User: What chemical problem does this site on a SPOR domain-containing protein from the Bacteroidota/Chlorobiota group pose for a nanobody?

Target: MYTVQVGAFGRAPNALGVQRLVKKHFGTLPVFNNFQAEDKLYRVSIGKFETRKEASALRRRLLRSDSTSYAQCWVTYIKR

Starting nanobody: EVQLVESGGGLVQAGGSLRLSCVASGITIGNKPFAWYRQPPGNERDWVATIQPGHVDYADSVKGRFTVSRDNAKNTLYLQMNSLEPEDTATYYCWDIQNRIWGQGTLVTVSS

Computed backbone of the complex, before any changes:
Amino acid sequence: MYTVQVGAFGRAPNALGVQRLVKKHFGTLPVFNNFQAEDKLYRVSIGKFETRKEASALRRRLLRSDSTSYAQCWVTYIKR
Amino acid sequence: EVQLVESGGGLVQAGGSLRLSCVASGITIGNKPFAWYRQPPGNERDWVATIQPGHVDYADSVKGRFTVSRDNAKNTLYLQMNSLEPEDTATYYCWDIQNRIWGQGTLVTVSS
């Protein structure tokens, strides 16, 4: 599965703030906030897709909506 | 093969400064997300700073003393460390957040 990461944060409140903002603007899509033990970062992502092409389409939509807030969003793979 | 190589570590007295470099090969750093970590002797690897467009942040213990930056012409990430304290003694690592790749590490020792 593929998702679009919108940020990775060393501080939980920063990740929660971004998660809340993304949910407010894209509430029809699932928004994830996951703590990764390997790097101790809170990773915020939006969407869950079967293909990289679908995730890339969402990434482009995010950039069109707010190029500053989503300037560094990237497509990544998630294991099922 | 993607590789991150840190340098610039060494022995410095408390109150001193060092600049660490992380040179990337096999990838272009660009505007991609990167971070610095440190591992004190016998302890866990801890987050120090993150740099990505629109988001630069620091752990409370280093805020105001450390500055992260990048030079895309040199494909290099920097950590400027000022007002060093003995508690800053650690091996420092750069981290490619997107590709999940660690650097080799560079040792910083701060003497009192």

Reply: The site mixes aromatic rings, exposed backbone and charges of both signs, so a binder has to cover greasy surface while satisfying nearby polar groups. All structures and binding outcomes here are computed, not measured.

Each step applies one or more swaps to the reference, the best design so far. Numbering is sequential along each chain rather than by an antibody scheme, and residues are the binder's unless marked as the target's.

User: Is P53V likely to gain or lose affinity for the target?

Reply: Likely neither; predicted affinity holds. In CDR2, proline rests against target Q72, and valine also reaches target A71. The added contact brings no clear benefit, so the starting design remains the reference.

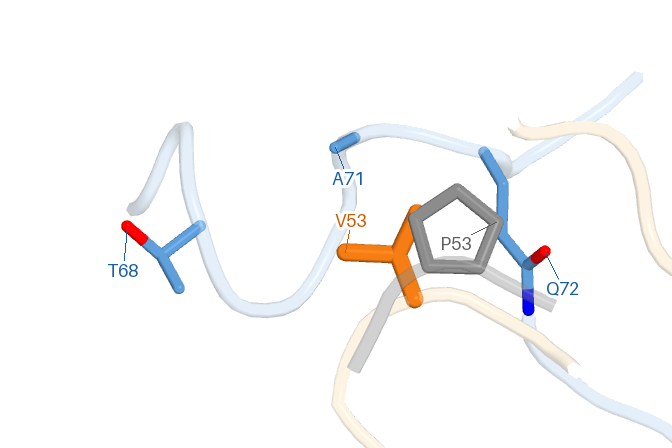
P53V beside target T68, A71 and Q72, with the old side chain gray, the new one orange and target residues blue. The close-ups each come from a single predicted structure, whose polar contacts are dashed; the discussion ignores those that don't recur across predictions.

User: Could you say whether D57E is a favourable change?

Reply: Yes, it is predicted to be favourable, and it enters the reference. The CDR2 aspartate forms a salt bridge with target R11 and a hydrogen bond to target N14. Glutamate gives up the bridge but keeps that bond, lies against target F9 and N14, and hydrogen-bonds to the backbone of target G10 and R11. Its extra methylene plausibly brings the carboxylate within reach of that loop's backbone.

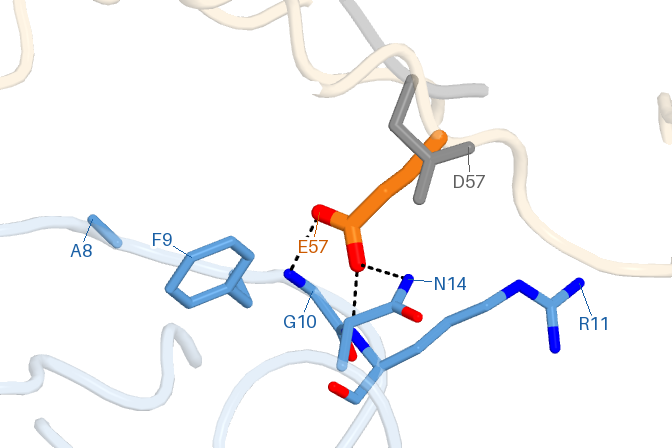
D57E with target F9, G10, R11 and N14.

User: Would R100Q bind any differently from the reference?

Reply: No, essentially no differently in the prediction, and it is not kept. The CDR3 arginine pairs with target E38 but sits near the like charge of target R43. Glutamine hydrogen-bonds to target Q36 instead, and W95 loses contact with target E38. Removing an attraction and a repulsion together may roughly cancel.

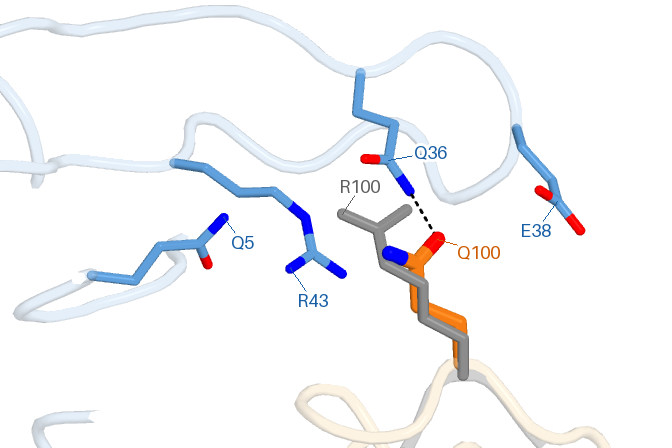
R100Q near target Q36, E38 and R43.

User: Does Q52V improve complementarity at the interface?

Reply: No, predicted binding worsens, so Q52 stays. This CDR2 glutamine hydrogen-bonds to the backbone of target A8, which a valine side chain cannot do. Valine leans on target Q72, H55 leaves target F9, and E57 gains contact with target G10. The new packing apparently fails to repay the losses.

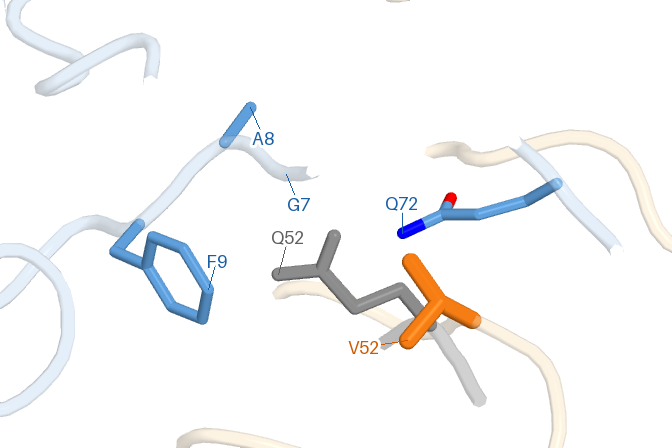
Q52V beside target A8, F9 and Q72.

User: Does T28S+G54A+Q98E undermine what the reference already does well?

Reply: No, it is predicted to build on it, and all three swaps carry forward. In CDR2, glycine has no steady contact, whereas A54 meets target S69 and hydrogen-bonds through its backbone to target Q72. In CDR3, E98 stays against target W74 but loses glutamine's bond to the target Q72 backbone. Position 28 in CDR1 makes no lasting contact either way.

Nearby, N31 shifts from target Q72 to target A71, and Q52 settles against target Q72. Alanine is a tempting explanation, but no swap is isolated here.

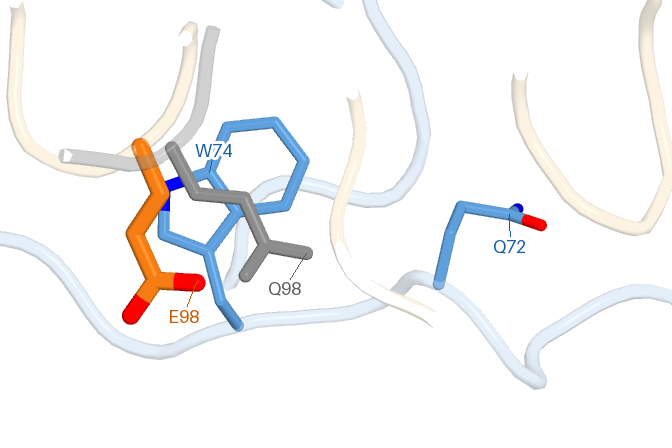
Q98E next to target Q72 and W74.

User: Assess whether H55W+E57L+A59N is likely to gain or lose affinity.

Reply: Likely to lose a great deal, so the reference stands. All three lie in CDR2. Leucine still touches target F9 but cannot make glutamate's hydrogen bonds. Position 55 moves from target F9 to target Q72, and A54 loses its bond to that residue. N59 adds a hydrogen bond to target R11, which alanine only grazes, but that seems too little compensation.

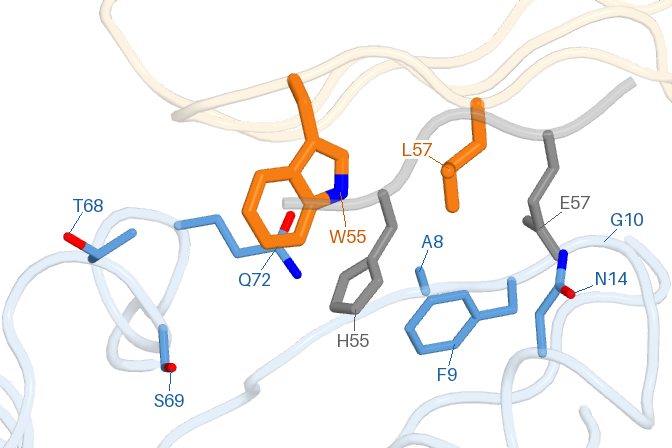
E57L and H55W with target F9, G10, N14 and Q72.

User: Is E98D a favourable change for binding?

Reply: No, it is predicted to be unfavourable, and E98 stays. Aspartate keeps contact with target W74 and adds a hydrogen bond to target Q5. However, P33 and I97 come off target W74, and framework R45 loses its backbone bond to target K40. With charge unchanged, the shorter side chain may be shifting how the binder sits.

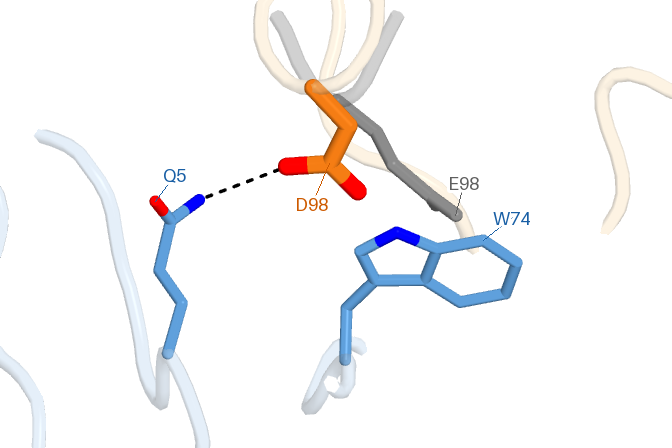
E98D beside target Q5 and W74.

User: Would E57D+Y58F+R100K bind any differently from the reference?

Reply: No, modelled binding is about the same, and the reference is unchanged. D57 trades the bonds to the target backbone for its salt bridge with target R11. F58 keeps tyrosine's main-chain bond to that arginine. K100 still bonds to target Q36, shedding both the pairing with target E38 and the closeness to target R43.

Glutamate beats aspartate as a single swap, so something here presumably compensates, perhaps the new packing of W47 on target L41 and Q52 on target A8.

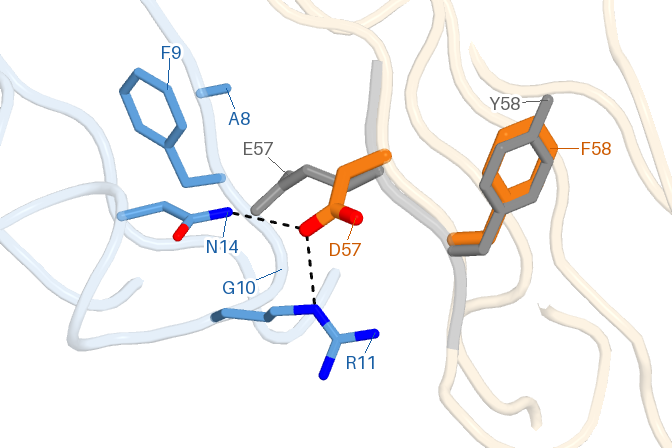
E57D and Y58F with target F9, G10, R11 and N14.

User: Does E57G+W95R+E98I improve the fit to the target?

Reply: No, computed binding worsens, and the swaps are dropped. Glycine gives up all of E57's steady contacts, and Y58 loses its bond to target R11. In CDR3, R95 forms salt bridges with target E38 and D39, where tryptophan packs, but also nears the positive target R43. I98 extends from target W74 to target Q5 and T76. These gains apparently fall short of the losses.

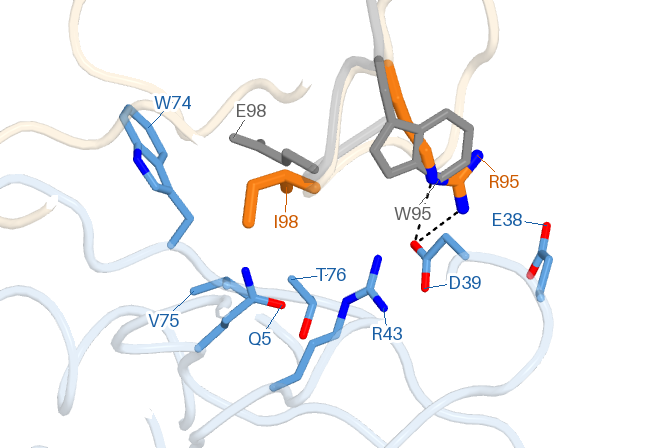
W95R and E98I among target E38, D39, R43, W74 and T76.

User: Does A54K+Y58F+R100Y undermine the reference?

Reply: Yes, predicted binding falls sharply, and nothing is kept. The variant has no reliable placement, so its contacts are unknown. It puts a long cation where A54 meets target S69 and Q72, and removes the charge that pairs with target E38. Y58F also appears in the earlier neutral combination, making the other swaps likelier suspects.

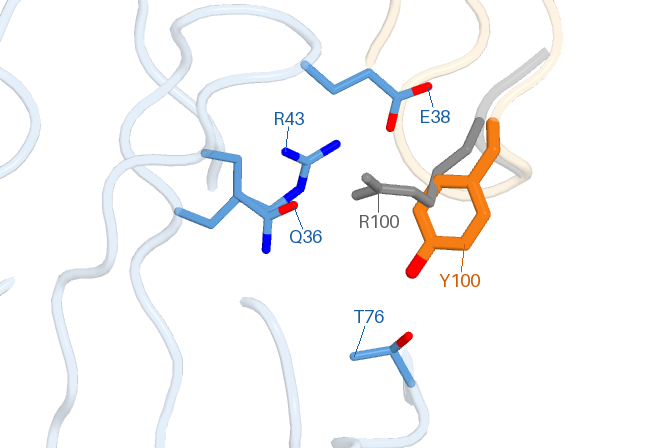
R100Y, laid onto the earlier design's pose, near target Q36, E38 and R43.

User: Is P33V+A54P+I97F likely to gain or lose affinity?

Reply: Likely to lose heavily, so the reference holds. No trustworthy bound arrangement emerges. In the reference, P33 of CDR1 touches target W74, while I97 of CDR3 fits among target A8, L41 and W74. Phenylalanine could crowd that space and proline could distort CDR2, but the causes cannot be separated.

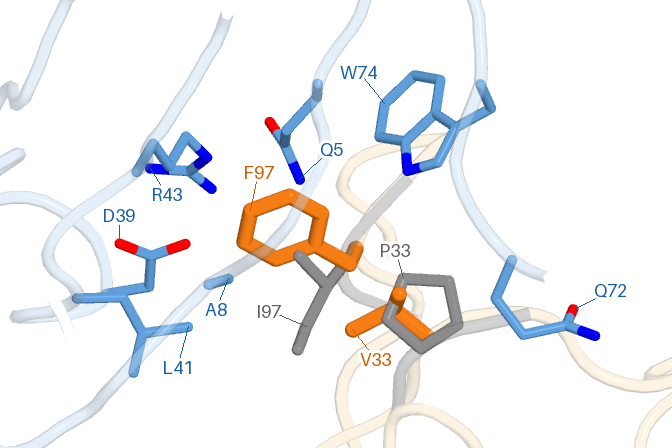
I97F and P33V with target A8, L41, R43 and W74.

User: Could you say whether N31S+E57L+I97S is favourable?

Reply: No, it is predicted to be strongly unfavourable and is set aside. The complex is too uncertain to show new contacts. Chemically, L57 lacks glutamate's hydrogen-bonding group, S97 offers little nonpolar surface to target L41 and W74, and S31 shortens the CDR1 side chain touching target A71. Any of these could contribute.

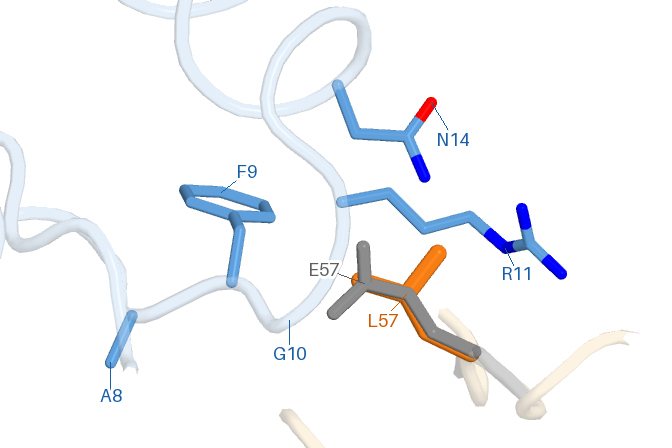
E57L, laid onto the earlier design's pose, beside target F9, G10, R11 and N14.

User: Would T50Y+A54D+R100Q bind any differently?

Reply: Yes, it is expected to bind far more weakly, and it is not adopted. Its position on the target is unresolved. R100Q alone is neutral in an earlier reference, which points toward the CDR2 swaps. T50 only brushes target A8, G10 and L41, yet may lack room for a ring, while D54 brings charge to alanine's spot beside target S69.

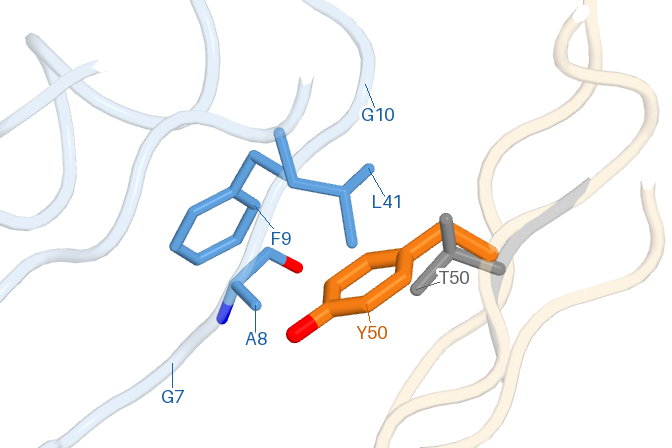
T50Y, laid onto the earlier design's pose, near target A8, G10 and L41.

User: Does N31L+E57Y+A59E improve complementarity?

Reply: No, modelled binding becomes much worse, and the reference stays. L31 loses asparagine's contact with target A71, and E59, like alanine, only skims target R11. Y57 touches target F9 and bonds to target Q72, abandoning target G10, R11 and N14. A54 also loses its hold on target S69 and Q72, suggesting that CDR2 is displaced.

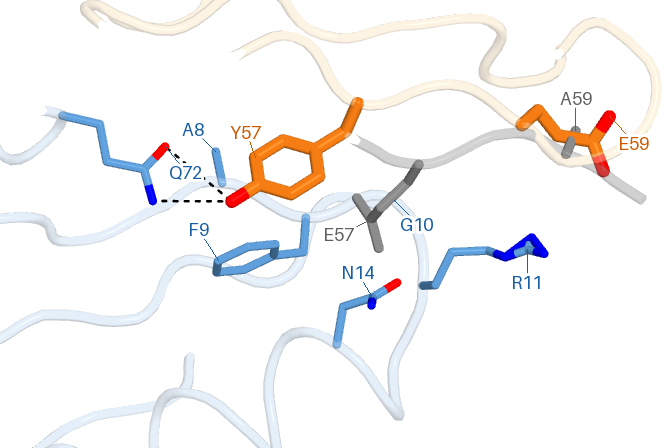
E57Y and A59E with target F9, R11, N14 and Q72.

User: Does P33H undermine what the reference does well?

Reply: Yes, severely in the prediction, so proline stays. Histidine still touches target W74 and adds packing and a hydrogen bond to the backbone at target Q72. But N31 leaves target A71, and A54 parts from target S69 and Q72. The larger ring seems to make its contacts at its neighbours' expense.

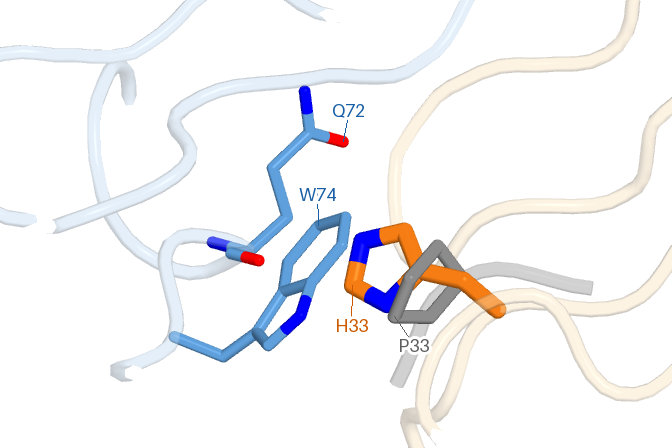
P33H beside target Q72 and W74.

User: Assess whether Y58L is likely to gain or lose affinity.

Reply: Likely neither; predicted affinity holds, and the reference keeps tyrosine. This CDR2 position bonds to target R11 through its backbone, which probably explains why leucine serves as well as a ring.

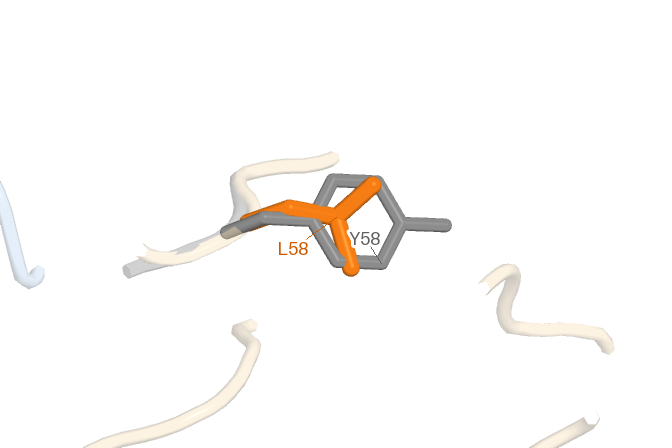
Y58L, with no target residue close enough to be drawn.

User: Is E98L a favourable change?

Reply: It is predicted to be neutral and is not carried forward. Leucine rests on target W74 as glutamate does, so the charge seems dispensable. K32 gains contact with target W74 and Q52 with target A8, while P33 and I97 come off target W74. Those same losses occur with E98D, so they cannot alone explain that swap's decline.

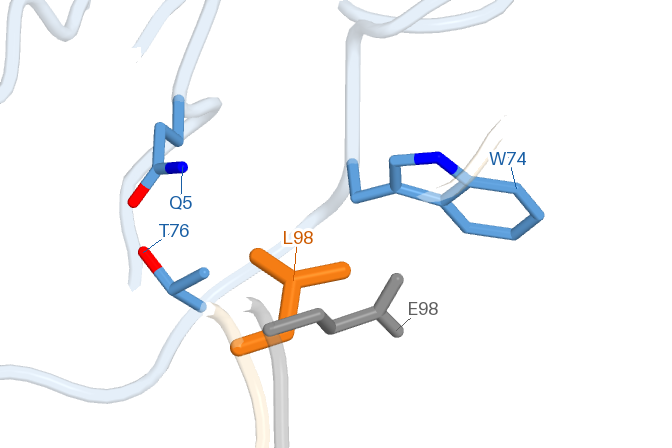
E98L near target Q5, W74 and T76.

User: Would P33R+W95F+I97P bind any differently from the reference?

Reply: Yes, far more weakly by prediction, so it is dropped. There is no dependable structure to interpret. Arginine adds bulk beside target W74, phenylalanine cannot make W95's hydrogen bond to target D39, and proline may disturb the backbone through which I97 bonds to target R43.

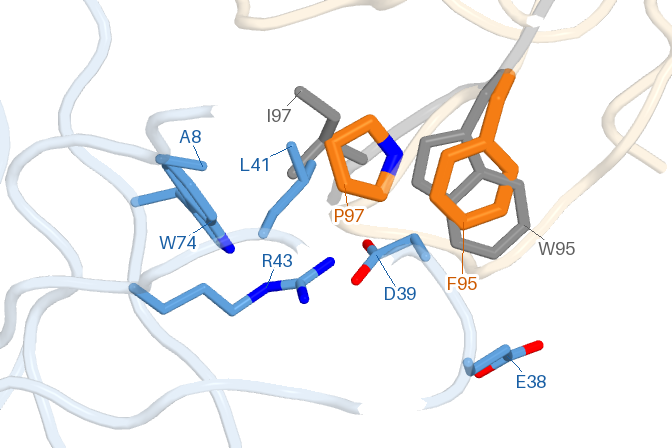
I97P and W95F, laid onto the earlier design's pose, with target D39, L41, R43 and W74.

User: Which design comes out best, and what does this target want from a binder?

Reply: The best carries T28S+G54A+D57E+Q98E and is predicted to bind far better than the start, with a confidently modelled interface.

Final nanobody: EVQLVESGGGLVQAGGSLRLSCVASGISIGNKPFAWYRQPPGNERDWVATIQPAHVEYADSVKGRFTVSRDNAKNTLYLQMNSLEPEDTATYYCWDIENRIWGQGTLVTVSS

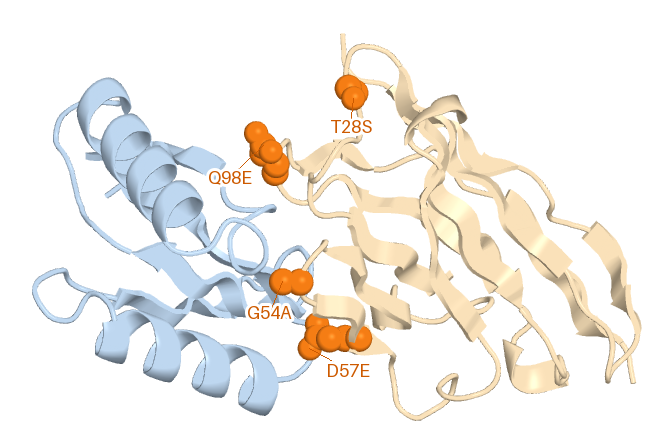
The final complex, with the target pale blue, the binder pale orange and side chains that differ from the start as orange spheres.

The predictions favour polar side chains that reach the target's backbone: Q52 for target A8, and E57 for target G10 and R11, although aspartate keeps pace in one combination. They favour compact P33 against target W74. The best design also has small A54 by target S69 and Q72, aliphatic I97 among target A8, L41 and W74, and W95 against target E38 and D39, though evidence for these comes only from combined swaps. Framework E44 and D60 supply acids for target K40 and R11.

Positions 53, 58 and 100 tolerate some change, and 98 accepts leucine but fares worse with aspartate. The predictions argue against bulk at 33 and valine at 52. More tentatively, they disfavour removing the acid at 57, placing charge or proline at 54, or replacing I97. Above all, they favour keeping the existing hydrogen bonds and close fit of CDR2 over adding contacts that disturb them.